# Shaping a nanobody against a clostridial DUF6922 protein

The target is a DUF6922 domain-containing protein from Clostridia, and the sequence here may be one domain of it. The site is mostly helical, with aromatic and aliphatic side chains alongside polar and acidic ones.

Target sequence: MKLPEDFKILFKNYNFEMLDTEKHKELIIKTVLANGNWEHIEKLFTFYSSNEIKDVFLKDFYGARELPIPTIYLWGSIFLDEKEYWEYRNMRSKMNLVEKWKQTRKIHK

Starting nanobody (VHH): QLQLVESGGGLVQAGGSMRLSCAASRNYPGVVYGWHRQAPGKQRELVAKIFIGVTNYADSVKGRFTISRDNTKNTVYLQMNSLKVEDTAVYYCAANLMYDPELYWGQGTQVTVSS

Numbering runs sequentially along each chain, not by an antibody scheme. All structures and outcomes here are computed: each verdict comes from a predicted interface, with no assay behind it.

At the start, the binder's CDR1 loop meets target W38, CDR2 covers a patch including target F45, W75, I78 and F79, and CDR3 lies against target W38 and L74. Each candidate is made from, and compared with, the best design so far, called the incumbent.

## 1. F51L+N56Y

Q: What does F51L+N56Y do in CDR2?

A: The pair is predicted to be harmless but no help, so the start remains the incumbent. Leucine keeps the phenylalanine's contacts with target W38, W75 and I78 and adds L74. Tyrosine loses the asparagine's hydrogen bonds to the backbone of target I78 and L80. A gain and a loss may cancel.

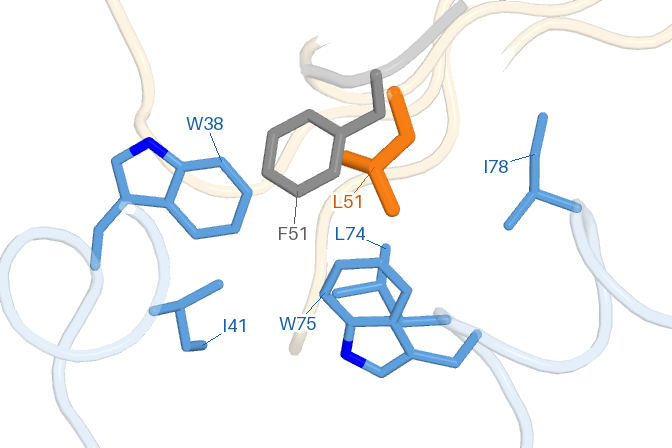
F51L beside target W38, L74, W75 and I78, with the old side chain gray, the new one orange and target residues blue. Only one of the repeated predictions is pictured each time, with dashes for its possible hydrogen bonds; the discussion ignores those that don't recur across predictions.

## 2. G30F+V54M

Q: How does G30F+V54M, which enlarges residues in CDR1 and CDR2, fare?

A: Predicted binding is weaker. In the incumbent, G30 only grazes target W38, while V54 rests on target F45, I78 and F79. The candidate cannot be placed reliably, so neither swap can be singled out.

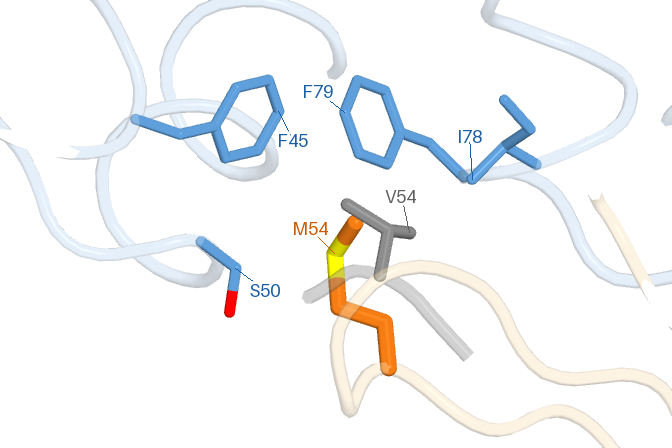
V54M near target F45, S50, I78 and F79.

## 3. G30L+V32I

Q: What follows from G30L+V32I, two aliphatic swaps in CDR1?

A: Predicted binding is much stronger, and this becomes the incumbent. L30 lies against target W38, I41 and E42, where glycine offered almost nothing. I32 reaches target I78, whereas valine had no steady partner.

The pose also shifts: binder P29 moves from target W38 to E42, binder F51 trades target W38 for F45, and binder M98 gains target I78. Covering more nonpolar surface probably explains the gain, though the credit belongs to the pair.

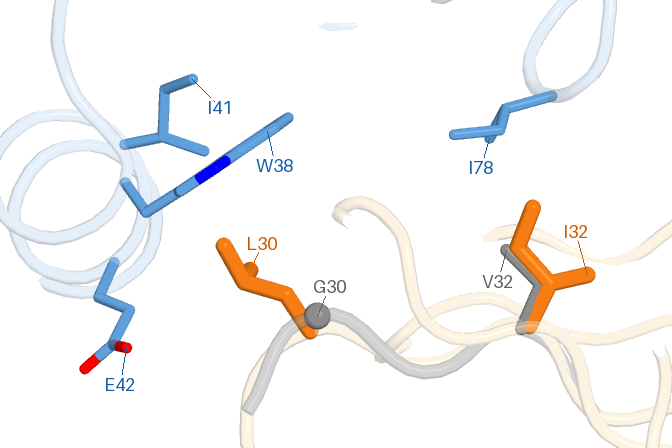
G30L+V32I with target W38, I41, E42 and I78, the old binder laid onto the new pose.

## 4. P29H+G53Y

Q: What happens when P29H+G53Y adds aromatic rings to CDR1 and CDR2?

A: The candidate scores far below the incumbent. Binder P29 sat against target E42 and binder G53 skimmed target S50, but no dependable pose remains. The rings may be too bulky, or replacing proline and glycine may reshape the loops.

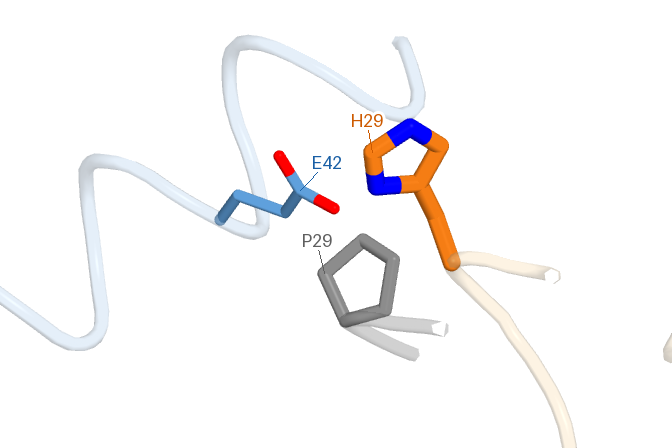
P29H next to target E42.

## 5. N56Y

Q: What is the effect of N56Y alone in CDR2?

A: It is predicted to weaken binding greatly. In this incumbent, N56 only brushes target I78, L80 and D81, yet with tyrosine the complex becomes uncertain. Such light contacts do not explain the loss. The same swap was tolerated alongside F51L in candidate 1, so context seems to matter.

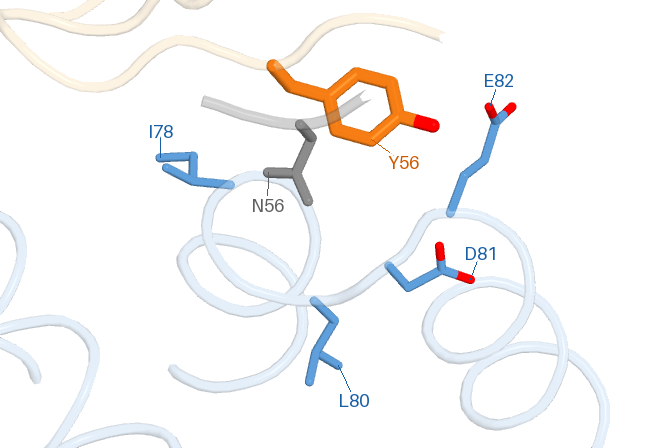
N56Y beside target I78, L80, D81 and E82.

## 6. L30Y

Q: How does CDR1 respond to L30Y?

A: Predicted binding is far weaker. Leucine fitted against target W38, I41 and E42, while the tyrosine variant has no trustworthy placement. A long, rigid ring with a polar tip probably fits this spot less well than a compact, branched chain.

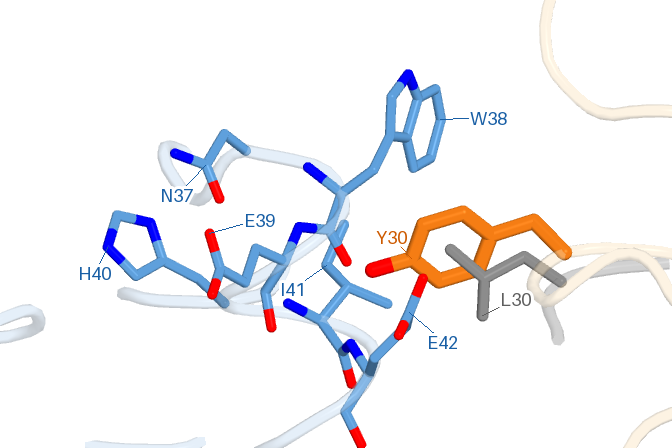
L30Y laid onto the earlier design's pose, near target W38, I41 and E42.

## 7. N56S+Y99L

Q: Where does N56S+Y99L rank, with smaller side chains in CDR2 and CDR3?

A: It scores far below the incumbent. Binder N56 lightly touched target I78, L80 and D81, and binder Y99 leaned on target W38. With the new pose unresolved, this candidate alone cannot show which swap matters.

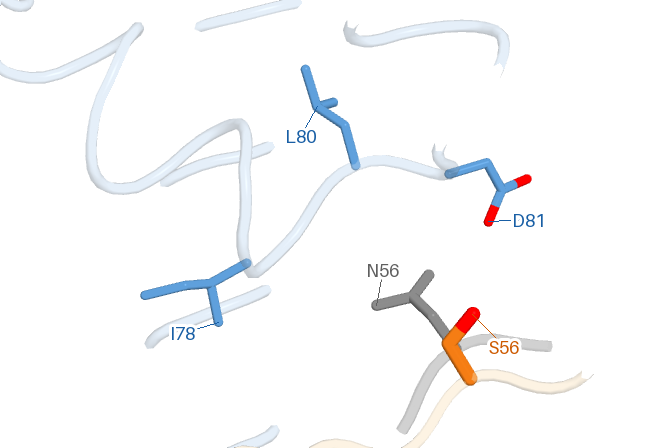
N56S near target I78, L80 and D81.

## 8. F51I+M98T

Q: What comes of F51I+M98T, which puts beta-branched residues in CDR2 and CDR3?

A: The pair is predicted to be very harmful. Binder F51 covered target F45, W75 and I78, and binder M98 covered target W38, L74, W75 and I78. No reliable complex emerges, plausibly because the shorter side chains cannot fill this hydrophobic center.

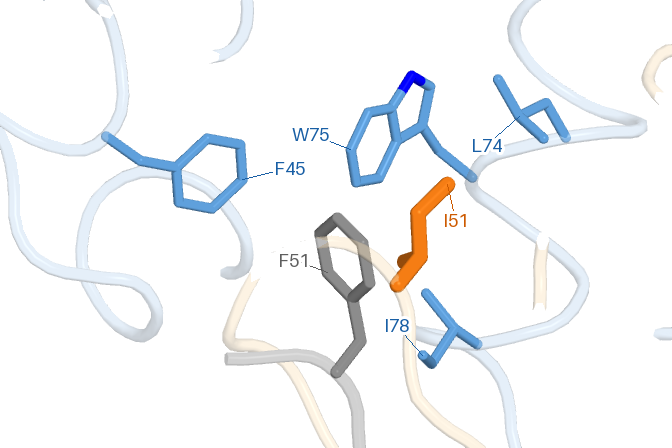
F51I among target F45, L74, W75 and I78.

## 9. Y99L

Q: What does Y99L do in CDR3 when binder N56 is left alone?

A: It is predicted to diminish binding sharply. Tyrosine rested on target W38, and with leucine the binder has no convincing position. This swap alone could account for candidate 7, and it suggests that the tyrosine's ring or reach matters beside the tryptophan.

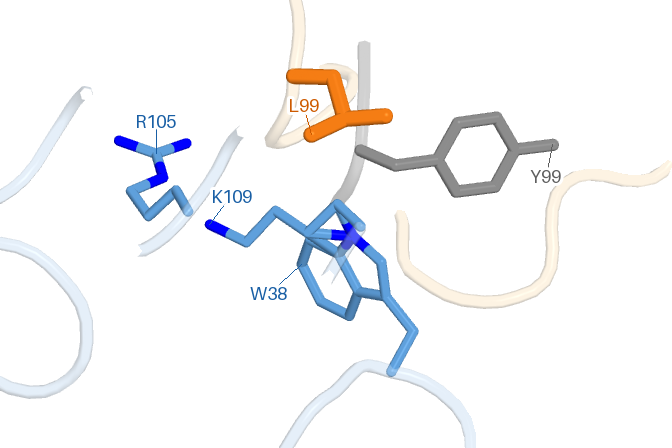
Y99L with target W38, R105 and K109.

## 10. F51M+G53N

Q: How does F51M+G53N in CDR2 compare?

A: Predicted binding is much weaker. Methionine keeps target W75 and I78 but loses F45, while asparagine gains a hydrogen bond to target S50. Binder P29 and V54 pick up target W38 and F45 respectively, but CDR1 loses its packing against target E42 and I78. The new hydrogen bond apparently cannot offset the disturbed packing.

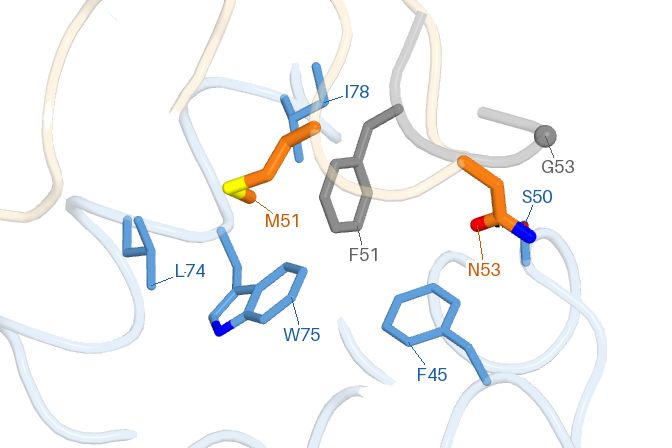
F51M+G53N beside target F45, S50, W75 and I78.

## 11. V54M+N56L

Q: What about V54M+N56L, also in CDR2?

A: This candidate scores far below the incumbent. Binder V54 sat on target F79, and binder N56 lay at the edge of target I78, L80 and D81. Methionine may crowd its spot, and leucine's side chain cannot hydrogen-bond, but the pose is too uncertain to test either idea.

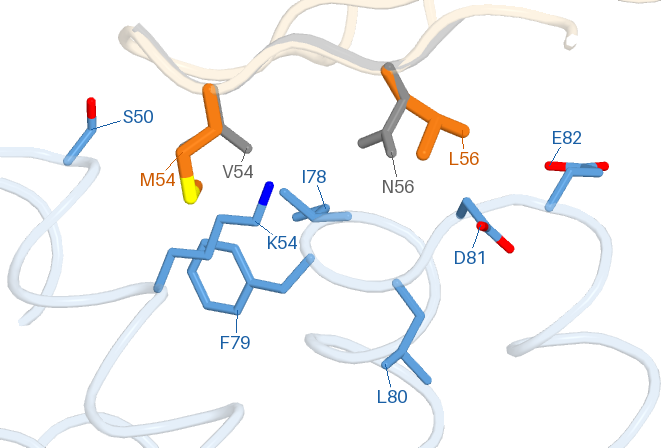
V54M+N56L laid onto the earlier design's pose, near target I78, F79, L80 and D81.

## 12. L30K+M98G

Q: What results from L30K+M98G, in CDR1 and CDR3?

A: The swaps are predicted to weaken binding severely. Binder L30 met target W38, I41 and E42, and binder M98 spanned target W38, L74, W75 and I78. The candidate has no credible pose. Lysine could in principle pair with target E42, but the lost hydrophobic packing probably matters more.

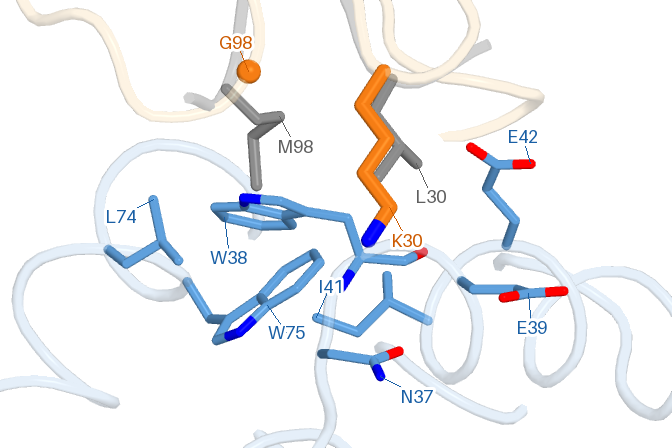
L30K+M98G laid onto the earlier design's pose, with target W38, I41, E42, L74 and W75.

## 13. P29S+G53D

Q: What happens when P29S+G53D brings small polar residues to CDR1 and CDR2?

A: The pair is predicted to boost binding greatly and is carried forward. Serine keeps the proline's packing against target E42 and adds hydrogen bonds to target W38 and E42. Aspartate hydrogen-bonds to target S50, which glycine hardly reached. Binder Y99 gains target L74 and a hydrogen bond to the backbone of target G36, while binder M98 lets go of target W38 and I78.

Short polar side chains seem to suit these spots better than the rings of candidate 4. Neither swap is tested alone, and candidate 10 shows that a bond to target S50 is no guarantee.

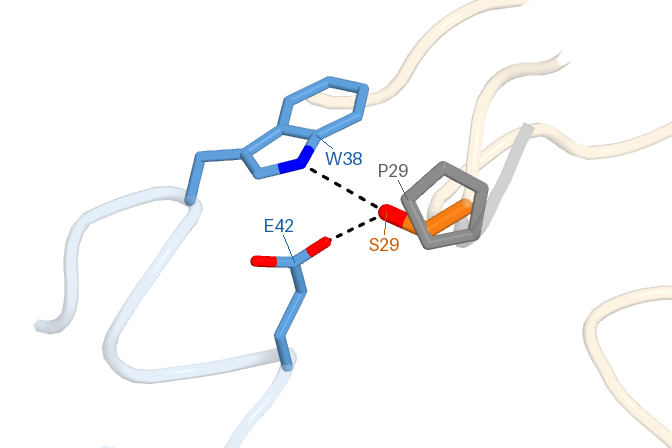
P29S beside target W38 and E42.

## 14. L30Q

Q: How does L30Q in CDR1 affect the new incumbent?

A: Predicted binding becomes far weaker. Glutamine keeps target W38 but loses I41 and E42. Binder S29 also stops packing against target E42, although binder M98 regains target W38. Glutamine is close to leucine in size, so leucine's nonpolar, branched tip is probably what counts.

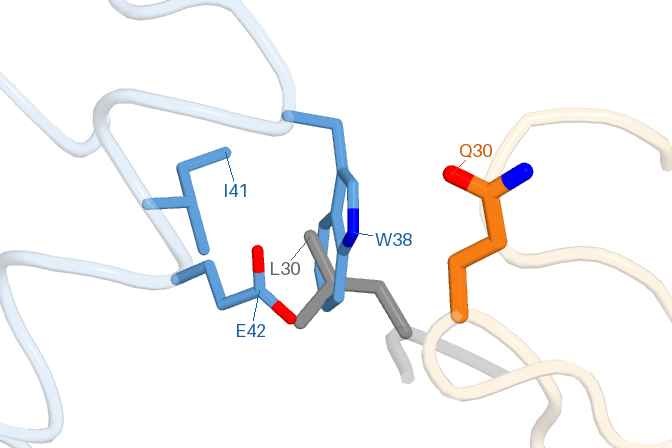
L30Q with target W38, I41 and E42.

## 15. I32N+K49Y

Q: Where does I32N+K49Y, in CDR1 and CDR2, land?

A: It scores far below the incumbent. Binder I32 rested on target I78, while binder K49 hydrogen-bonded to the backbone of target S77 and formed a salt bridge with target E82. The candidate cannot be positioned with confidence. Losing the nonpolar contact, the positive charge or both could be responsible.

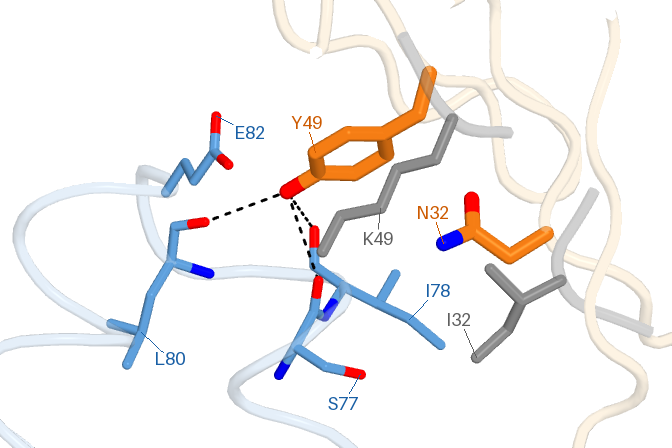
I32N+K49Y near target S77, I78, L80 and E82.

## 16. M98L

Q: What does the conservative swap M98L do in CDR3?

A: It is predicted to strengthen binding, giving a new incumbent. Leucine keeps the methionine's contacts with target L74 and W75 and adds I41, and neighboring binder L97 now meets target W38. The branched chain probably fills this hydrophobic space more snugly than flexible methionine.

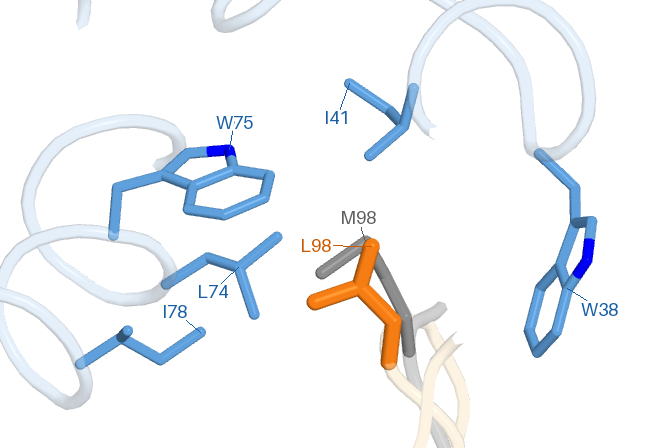
M98L among target W38, I41, L74 and W75.

## 17. L98W

Q: What if L98W puts a larger side chain at the same position?

A: Predicted binding is weaker, so leucine stays. Tryptophan keeps target I41, L74 and W75 and adds W38, but binder Y99 loses target L74 and its hydrogen bond to the backbone of target G36. The large ring appears to gain contact at its neighbor's expense.

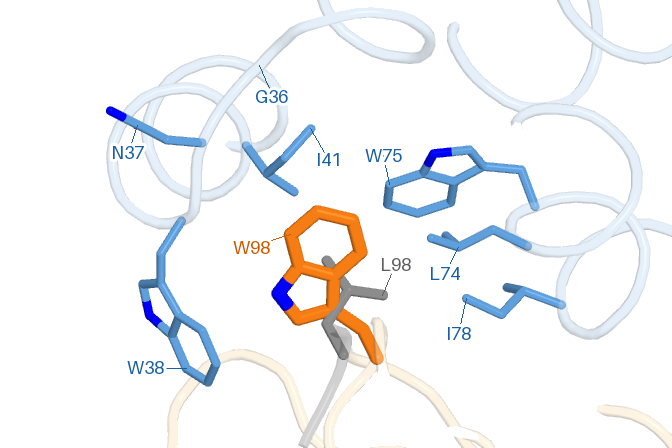
L98W with target G36, W38, I41, L74 and W75.

## 18. I32M+N56Y

Q: How does I32M+N56Y, in CDR1 and CDR2, fare?

A: The pair is predicted to be harmful and is not kept. Methionine still reaches target I78. Tyrosine lies against target E82 but gives up the hydrogen bond that this incumbent's N56 makes to the backbone of target I78, and binder Y99 loses target W38. These losses may explain the drop, though the swaps are not separated here.

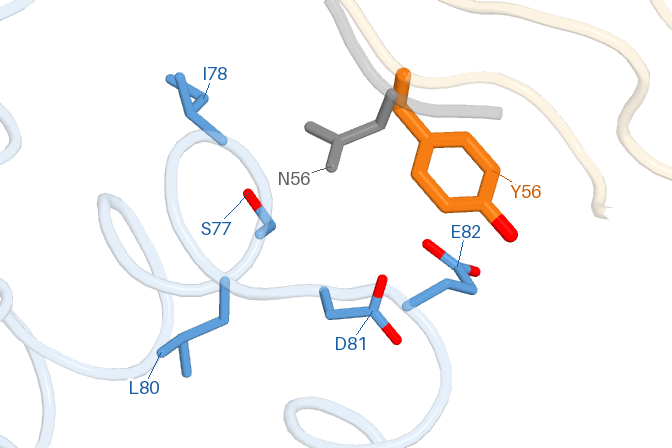
N56Y beside target S77, I78, L80, D81 and E82.

## What this target wants from a binder

The best design is candidate 16, which carries P29S+G30L+V32I+G53D+M98L. It scores far above the start, and its interface is predicted with confidence.

Final sequence: QLQLVESGGGLVQAGGSMRLSCAASRNYSLVIYGWHRQAPGKQRELVAKIFIDVTNYADSVKGRFTISRDNTKNTVYLQMNSLKVEDTAVYYCAANLLYDPELYWGQGTQVTVSS

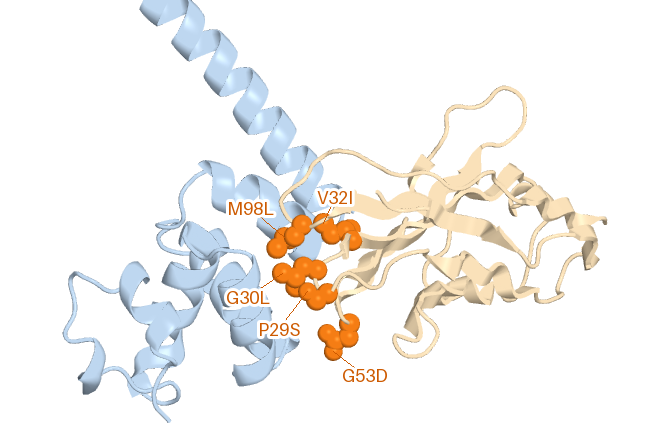
The whole final complex, with the target pale blue, the binder pale orange and side chains that differ from the start as orange spheres.

The predictions favor a closely fitted hydrophobic center. Binder L30 covers target W38 and I41, binder L98 meets target I41, L74 and W75, and binder I32 rests on target I78. Aromatic rings are favored at binder Y99, against target W38, and probably at binder F51, across target F45, W75 and I78, although position 51 is only ever changed in pairs.

Around that center, they favor well-placed polar groups: binder S29 for target W38 and E42, binder D53 for target S50, binder N56 for the backbone of target I78, and the positive binder K49 for target E82. Much of this evidence also comes from paired swaps.

On the binder, the predictions disfavor glutamine or tyrosine at 30, tryptophan at 98, leucine at 99 and, once the pose has shifted, tyrosine at 56. Pairs that put large rings at 29 and 53, or that shrink 98, also score poorly. Overall, they favor side chains that fill their own space while preserving their neighbors' contacts.